Mutating a nanobody against a bacterial TfoX family protein

The nanobody covers a surface of a bacterial TfoX family protein made largely of loops, with neighboring stretches of strand and helix. Exposed hydrophobic side chains lie there among polar and charged ones. Every structure and binding effect described here is computed, not measured.

Target sequence: MLTPEAVERLLATLNAARPVASRKMFGGVGLYCDGAFFGVIDDDLLYLKSDAETDPTYDGEDAAPWVLPQGPMPYRQIVPAILADSEKLGERIDMAVEIWRRKNAKKKPRQGK

Starting binder sequence: QVQLQESGGGLVQAGGSLRLSCAASERTSDNFMTGWFRQGPGKEREFAAAIYPALEDDYYADSVKGRFTISRDNDKNTVYLQMNSLKPDDTAVYYCAAQRAFYNEYTGRKEFYWYWGQGTQVTVSS

Computed backbone of the complex, before any changes:
Amino acid sequence: MLTPEAVERLLATLNAARPVASRKMFGGVGLYCDGAFFGVIDDDLLYLKSDAETDPTYDGEDAAPWVLPQGPMPYRQIVPAILADSEKLGERIDMAVEIWRRKNAKKKPRQGK
Amino acid sequence: QVQLQESGGGLVQAGGSLRLSCAASERTSDNFMTGWFRQGPGKEREFAAAIYPALEDDYYADSVKGRFTISRDNDKNTVYLQMNSLKPDDTAVYYCAAQRAFYNEYTGRKEFYWYWGQGTQVTVSS
């Protein structure tokens, strides 16, 4: 389910921590910070990019992966305790943005093409 | 009513490379995932690789990471799978798949629709 009011509350919470832009996508909401795609809102829950370096942090709080019909994606739920803590949420956004930057630093598209 | 057509399959020796193509009959929006599944002899169909334009990301099964690369040509509505360092265990029928998601306004639930190609055989000999 994707409830407009829940999405608005999540976006407000995110923007209190970092400047976040959003866009409707693939049956949910995609999230951007400083031009980096870092997370999604799906089923009224917030999921952020994670990788091998950040997975242990999420494992320690039993954060669920974002699951699609083909299997789990490399995104982890922001659990309520973190969602309620703007400083920690900001740190999680920074972690996810850095994952995007590492993957895309070698793939920057050429301007003016 | 997206139709998908695979091409590029064939016979190749172990260590070799192939490039598969999946042409879509119409432009797919950012609301689609496009990817590849494969089914080896006597095995279940399994995920291999996908590209998610809206996520600005691609994703690989562990068994193919580092050897397969998925890419997209938006102008041609075509997704490619570059397969390097092929092994006999990569022998399979490779299916292009596209997945669309939307919310059903009557149930409020997200629903997934799948579109499948007919498959292309890849055979890797030792």

Residues are numbered sequentially along each chain, not by an antibody scheme. Each trial mutates the template, meaning the best binder so far, whose binding loops are CDR1, CDR2 and CDR3.

1. If phenylalanine 112 to proline goes into the binder, is the predicted complex more or less stable? Result: Less stable. In CDR3, Phe112 rests against the target's Phe26 and Pro69. Proline removes the aromatic ring and constrains the backbone. Either could matter, but the mutant cannot be placed reliably on the target.

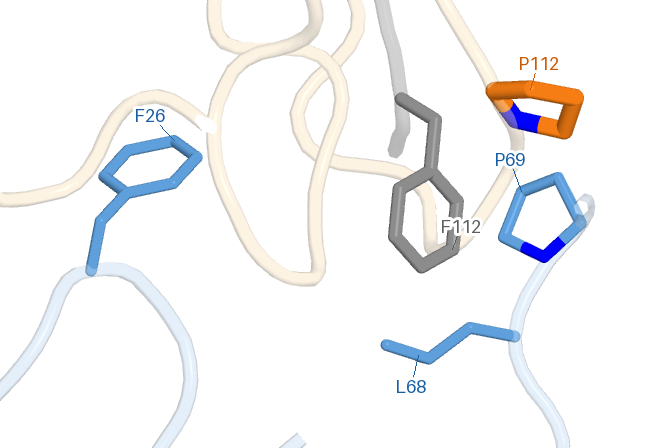
Phenylalanine 112 to proline, with the old side chain gray, the new one orange and target Phe26, Leu68 and Pro69 blue. These views use one predicted model apiece and draw its polar contacts as dashes; the discussion ignores those that don't recur across predictions.

2. Do leucine 55 to glutamate, tyrosine 59 to valine and glycine 108 to leucine reduce predicted binding? Result: Yes, greatly. In CDR2, Leu55 lies against target Met25, Phe37 and Trp66, while Tyr59 meets target Pro72 and Pro74. Gly108 in CDR3 only grazes target Met1. A charge in the hydrophobic patch is a plausible cost, but the mutations are not separated and the new binding geometry is uncertain.

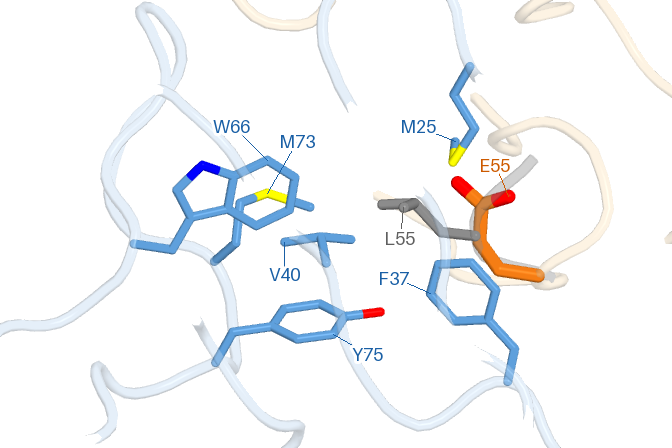
Leucine 55 to glutamate, with target Met25, Phe37 and Trp66.

3. Are glutamate 56 to lysine, aspartate 58 to tyrosine and tyrosine 103 to tryptophan expected to weaken or strengthen the binder's grip? Result: Weaken it. The template's Glu56 hydrogen-bonds to target Trp100, and its Asp58 brushes target Lys103. Its Tyr103 hydrogen-bonds to the target's Asp42 and Gly27 backbone. Charge reversal or added bulk could disturb these sites, though no dependable model of the mutant complex shows how.

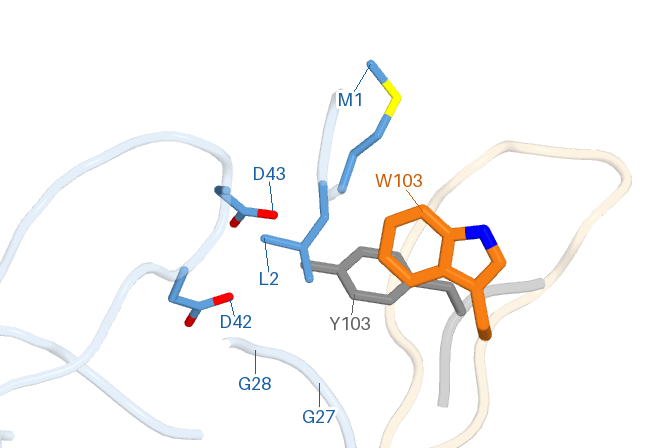
Tyrosine 103 to tryptophan, with target Met1, Leu2, Gly27 and Asp42.

4. Does tyrosine 52 to phenylalanine help or harm predicted binding? Result: Neither, really. This CDR2 ring still sits against target Leu68 and Met73, but loses its hydrogen bond to target Gln70. The hydroxyl appears dispensable in this setting. The starting design remains the template.

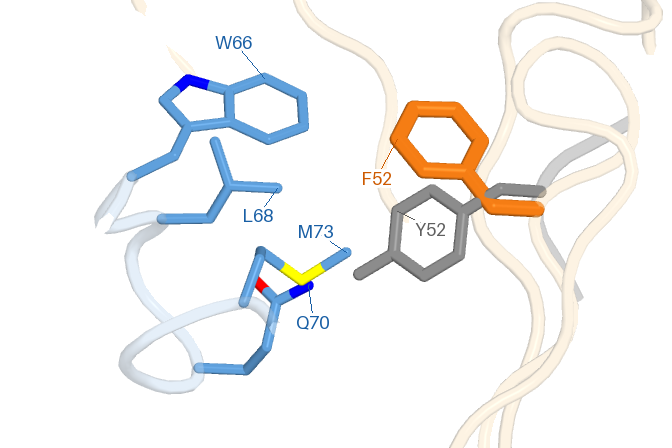
Tyrosine 52 to phenylalanine, with target Leu68, Gln70 and Met73.

5. With tyrosine 52 to histidine, aspartate 58 to leucine and alanine 101 to tyrosine, is the modelled complex more or less stable? Result: Far less stable. Histidine offers target Leu68 and Met73 a smaller, more polar ring, and tyrosine may crowd target Phe26, which the binder's Ala101 touches. Binder Asp58 has little contact to lose. With no trustworthy placement of the mutant, the cause stays open.

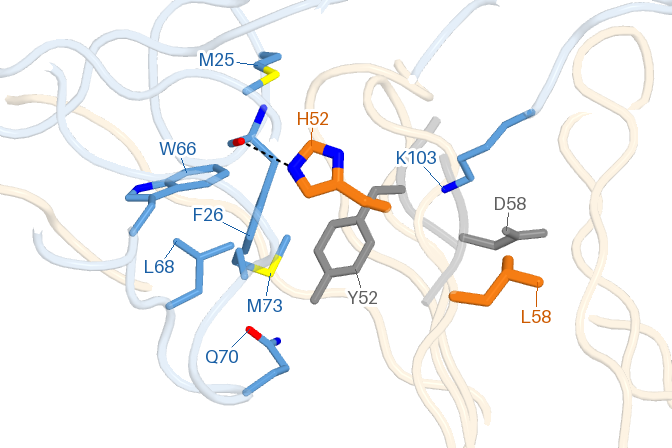
Tyrosine 52 to histidine and aspartate 58 to leucine, with target Leu68, Gln70, Met73 and Lys103.

6. Does tryptophan 114 to tyrosine reduce computed binding? Result: No, it increases it. Trp114 in CDR3 only skims target Pro69 and Gln70, whereas tyrosine hydrogen-bonds to Gln70. That bond plausibly explains the gain, even though binder Phe112 loses contact with target Phe26. Tyr114 joins the template.

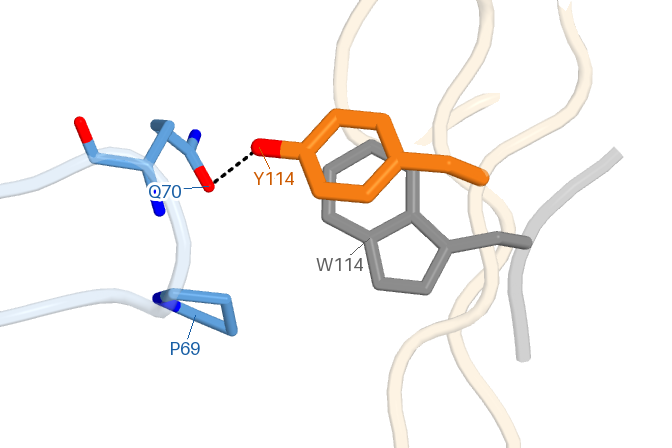
Tryptophan 114 to tyrosine, with target Pro69 and Gln70.

7. Does tyrosine 103 to arginine weaken or strengthen the predicted grip? Result: Strengthens it. In the current template's model, Tyr103 of CDR3 holds no consistent contact. Arginine lies along target Met1, Leu2 and Gly27, hydrogen-bonds to the Gly27 backbone and forms salt bridges with target Asp42 and Asp43. Binder Gly108 also gains a backbone hydrogen bond with target Met1. A long, positive side chain seems well matched to this acidic patch, and Arg103 is carried forward.

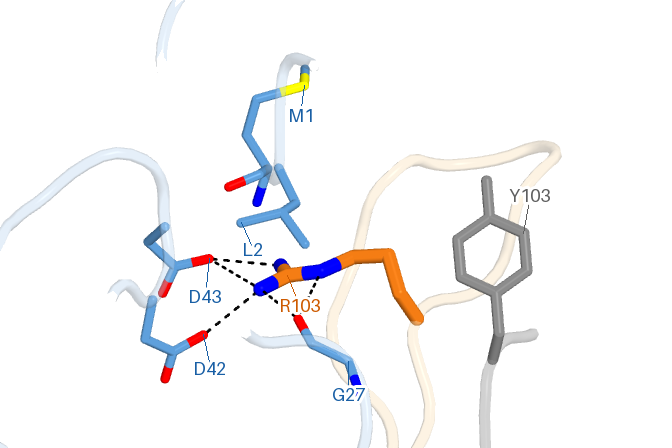
Tyrosine 103 to arginine, with target Met1, Leu2, Gly27, Asp42 and Asp43.

8. Do asparagine 31 to tyrosine, tyrosine 59 to leucine and tyrosine 106 to glutamate help or harm modelled binding? Result: They help greatly. Binder Leu59 settles against target Gln70 and Met73, whereas this template's Tyr59 has no lasting contact. Position 31 still only grazes target Phe26, and 106 remains without a steady partner. Elsewhere, binder Phe47 gains contact with target Gln70, and binder Tyr52 with target Leu68. Binder Leu55 trades contact with target Met25 for a backbone hydrogen bond to target Lys49, and binder Gln99 loses its bond to Gln70. All three mutations enter the template, their separate contributions unresolved here.

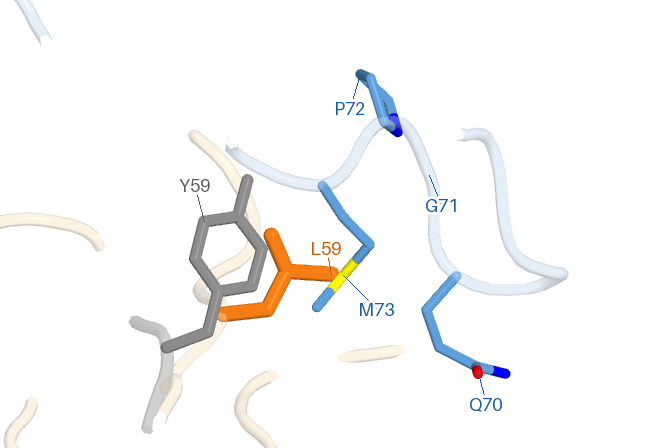
Tyrosine 59 to leucine, with target Gln70, Pro72 and Met73.

9. If tyrosine 31 to asparagine, arginine 103 to tyrosine and tyrosine 114 to tryptophan go in, is the predicted complex more or less stable? Result: Much less stable. Binder Tyr103 touches target Leu2 and Gly27 but cannot replace the salt bridges to Asp42 and Asp43. Binder Trp114 lacks the hydrogen bond to target Gln70, which also loses the binder's framework residues Phe37 and Phe47. Position 31 stays marginal. The loss agrees with trials 6 and 7.

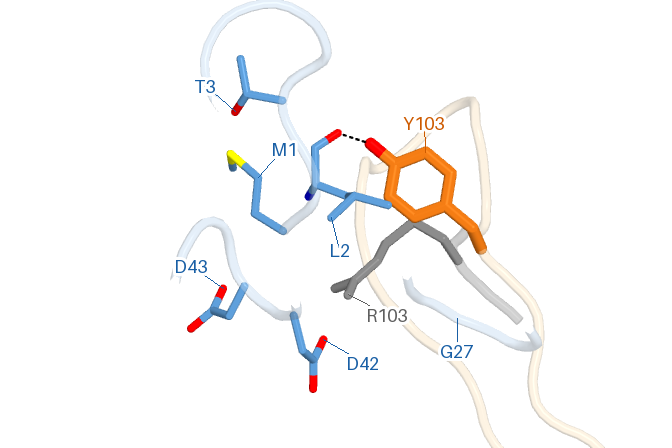
Arginine 103 to tyrosine, with target Leu2, Gly27, Asp42 and Asp43.

10. Do tyrosine 31 to phenylalanine, tyrosine 52 to tryptophan and aspartate 57 to serine reduce predicted binding? Result: Yes, they reduce it. Asp57 in CDR2 forms salt bridges with target Lys49 and Lys103, while serine keeps only a hydrogen bond to target Tyr75. Binder Trp52 touches target Gln70 without hydrogen-bonding to it, and position 31 changes little. The lost charge is a likely contributor, though it is not tested alone.

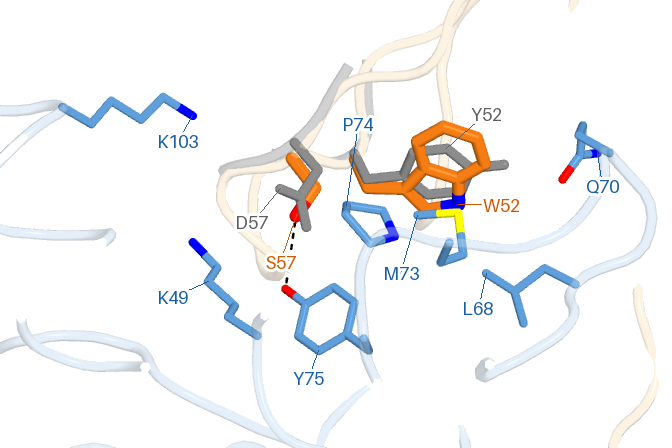
Aspartate 57 to serine and tyrosine 52 to tryptophan, with target Lys49, Gln70, Tyr75 and Lys103.

11. Does aspartate 30 to asparagine weaken or strengthen the computed grip? Result: Neither, it is essentially unchanged. Either residue at this CDR1 position makes only glancing contact with target Phe26, so the charge seems unimportant here. The template keeps Asp30.

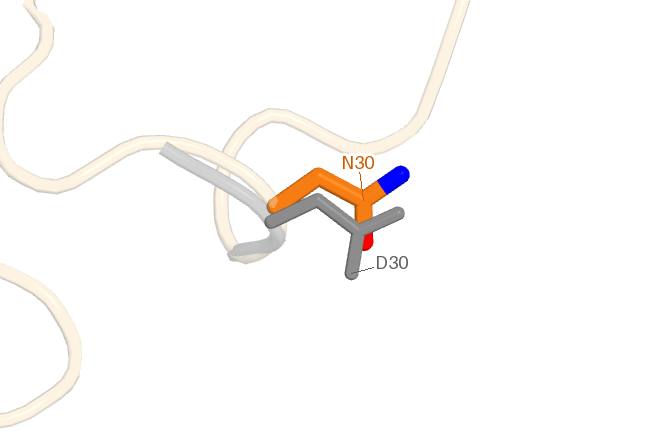
Aspartate 30 to asparagine, with no target residue near enough to be drawn.

12. Do phenylalanine 32 to leucine, aspartate 57 to glycine and alanine 101 to leucine help or harm predicted binding? Result: They harm it severely. Both leucines touch target Phe26, but position 32 in CDR1 no longer reaches target Leu68. Glycine gives up the aspartate's hold on target Lys49, Pro74, Tyr75 and Lys103. Binder Glu56 now pairs with Lys49, apparently without making up the loss. Suspicion again falls on removing Asp57, though the other mutations may share the cost.

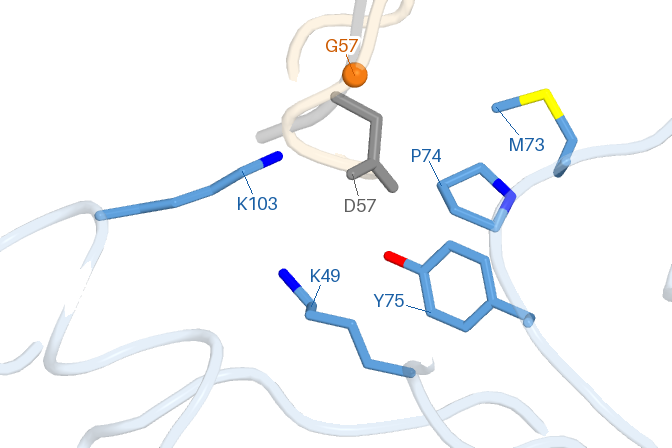
Aspartate 57 to glycine, with target Lys49, Pro74, Tyr75 and Lys103.

13. With glutamate 56 to aspartate, is the modelled complex more or less stable? Result: About equally stable. The shorter CDR2 residue keeps its backbone hydrogen bond to target Lys103 but loses the bond to target Trp100, while binder Met33 gains contact with target Gln70. The Trp100 bond may be minor, or its loss offset. Glu56 stays.

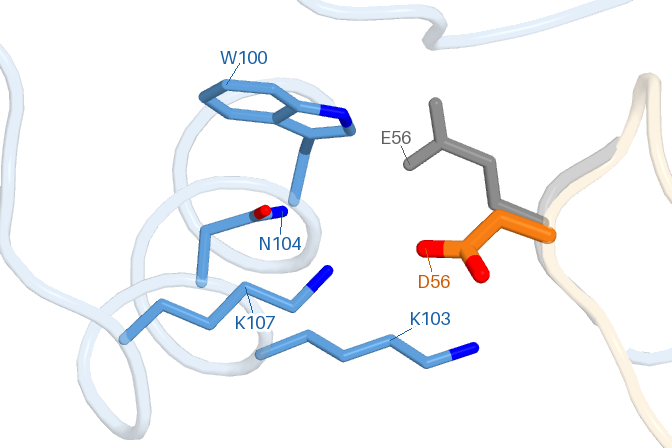
Glutamate 56 to aspartate, with target Trp100 and Lys103.

14. Is tyrosine 114 to methionine expected to reduce binding? Result: Yes, it is. Methionine has no hydroxyl to offer target Gln70 and finds no stable partner. Other contacts shift too, with binder Phe47 leaving Gln70 and binder Tyr52 leaving target Leu68. Together with the tryptophan comparison, this suggests that tyrosine's hydrogen bond matters more than hydrophobic bulk.

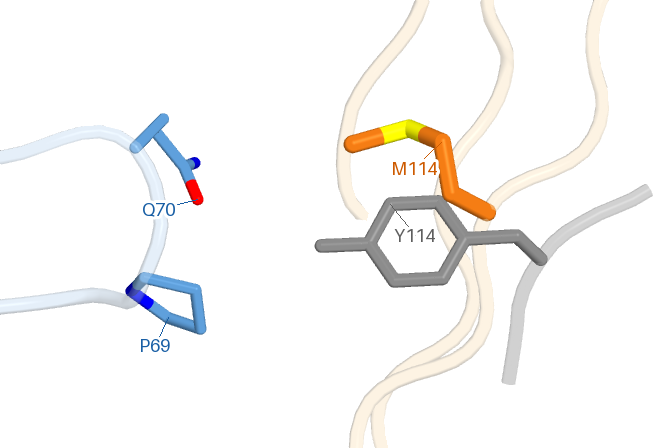
Tyrosine 114 to methionine, with target Pro69 and Gln70.

15. Does lysine 110 to histidine weaken or strengthen the predicted grip? Result: Weakens it sharply. Lys110 in CDR3 lies against target Gly27 and forms a salt bridge with target Asp42. Histidine hydrogen-bonds to Asp42 and to the target backbone at Phe26 and Gly27, but is shorter and mostly uncharged. Those bonds seem a poor substitute for the charge pair, although contacts lost by binder Phe47, Tyr52 and Leu55 may contribute.

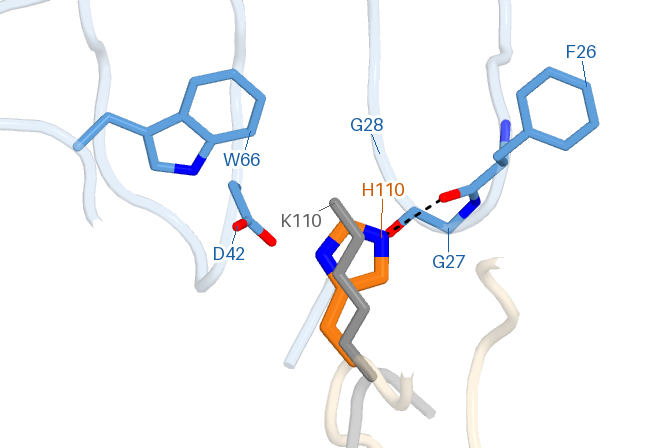
Lysine 110 to histidine, with target Phe26, Gly27 and Asp42.

16. Does leucine 59 to tyrosine help or harm computed binding? Result: Harms it. Tyrosine keeps target Met73 but leans on Pro74 instead of Gln70, and binder Leu55 and Glu56 lose their backbone hydrogen bonds to target Lys49 and Lys103. This reversal isolates Leu59 as a contributor in trial 8, perhaps because its smaller side chain lets CDR2 sit better.

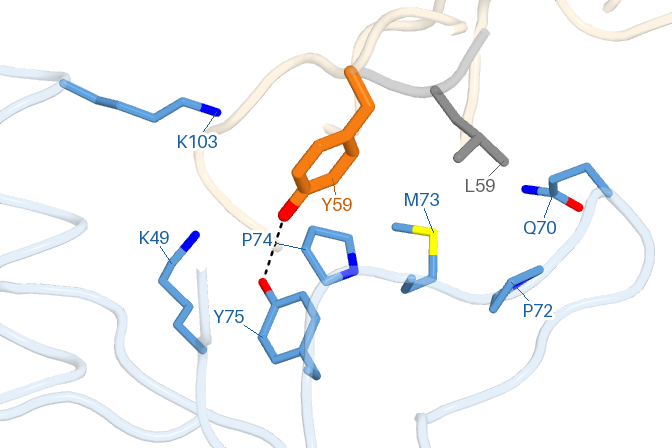
Leucine 59 to tyrosine, with target Gln70, Met73 and Pro74.

17. If leucine 55 to valine goes in, is the predicted complex more or less stable? Result: Less stable. Valine still touches target Phe37 and Trp66, adds target Met25, and moves its backbone hydrogen bond from target Lys49 to Tyr75. These contacts do not readily explain the decline. Leucine's longer reach may simply fill the patch better.

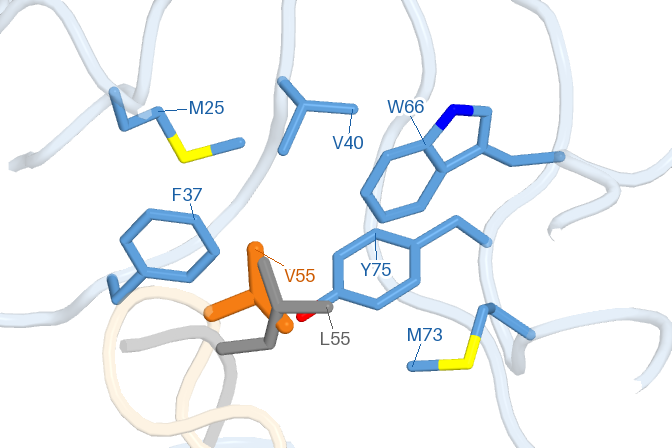
Leucine 55 to valine, with target Met25, Phe37, Trp66 and Tyr75.

18. Do tyrosine 52 to phenylalanine, glutamate 56 to aspartate and phenylalanine 102 to arginine reduce modelled binding? Result: Yes, they reduce it. Binder position 52 loses its hydrogen bond to target Gln70 and its contact with target Leu68. Binder Asp56 keeps the glutamate's bonds and adds a salt bridge to target Arg110, while position 102 in CDR3 stays peripheral. The new bridge apparently cannot offset the losses.

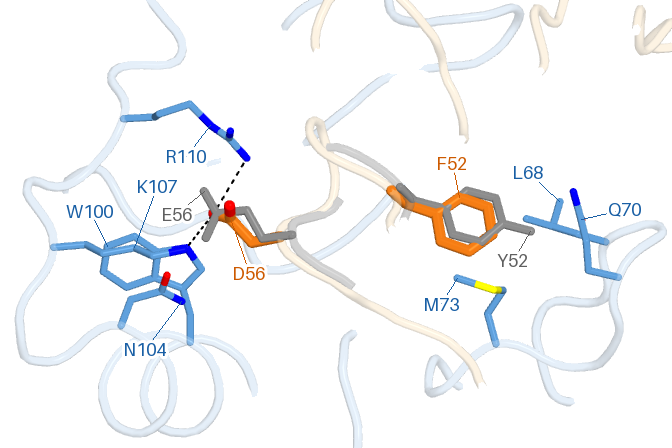
Glutamate 56 to aspartate and tyrosine 52 to phenylalanine, with target Leu68, Gln70, Trp100 and Arg110.

19. Does tyrosine 52 to phenylalanine alone weaken or strengthen this template's predicted grip? Result: Weakens it. The ring touches target Gln70 and Met73 but loses Leu68 and the Gln70 hydrogen bond. Nearby, binder Leu55, Glu56 and Asp57 also lose hydrogen bonds. The same mutation is neutral in trial 4, so the hydroxyl's value appears to depend on the surrounding interface.

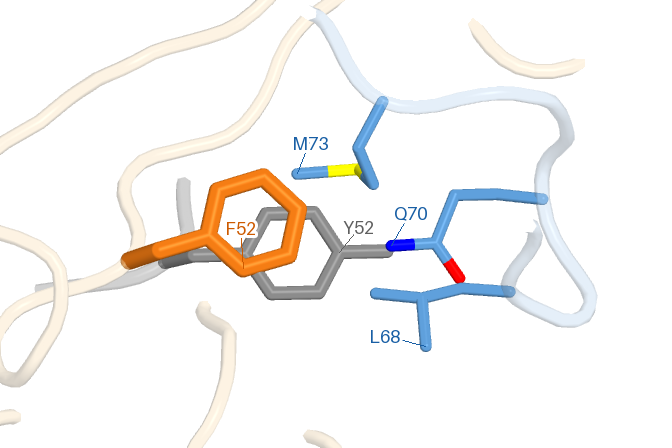
Tyrosine 52 to phenylalanine, with target Leu68, Gln70 and Met73.

The best design is the template from trial 8, predicted to bind far better than the start and modelled with a confident interface. It carries asparagine 31 to tyrosine, tyrosine 59 to leucine, tyrosine 103 to arginine, tyrosine 106 to glutamate and tryptophan 114 to tyrosine.

Final binder sequence: QVQLQESGGGLVQAGGSLRLSCAASERTSDYFMTGWFRQGPGKEREFAAAIYPALEDDLYADSVKGRFTISRDNDKNTVYLQMNSLKPDDTAVYYCAAQRAFRNEETGRKEFYYYWGQGTQVTVSS

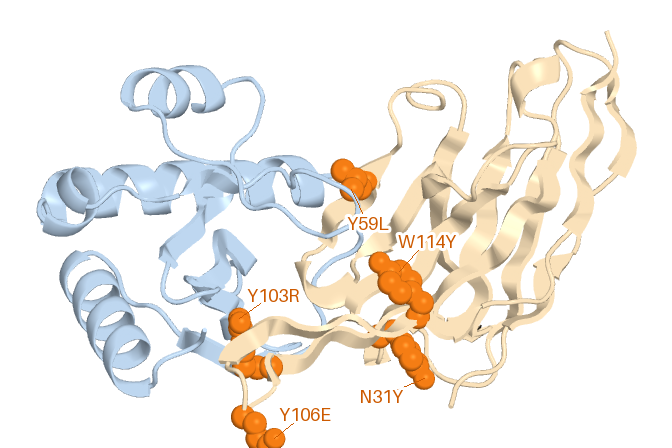
The final complex, with the target pale blue, the binder pale orange and side chains that differ from the start as orange spheres.

Against this target, the predictions favor complementary charges. Long, positive side chains suit the acidic patch: binder Arg103 pairs with target Asp42 and Asp43, and binder Lys110 with Asp42. Binder Asp57 appears to suit target Lys49 and Lys103, though that evidence comes only from combined mutations.

They also favor surrounding target Gln70, with hydrogen bonds from binder Tyr52 and Tyr114 and nonpolar contact from binder Leu59, Phe37 and Phe47. Leucine is the preferred residue tried at binder position 55, against the target's Phe37 and Trp66, and phenylalanine beats proline at 112. Binder positions 30 and 56 tolerate conservative mutations, while Tyr31 and Glu106 have no demonstrated benefit of their own. The predictions argue against removing the charges at 57, 103 or 110, shortening or charging Leu55, restoring tyrosine at 59, or giving up the tyrosine hydroxyls that meet Gln70 in the final interface.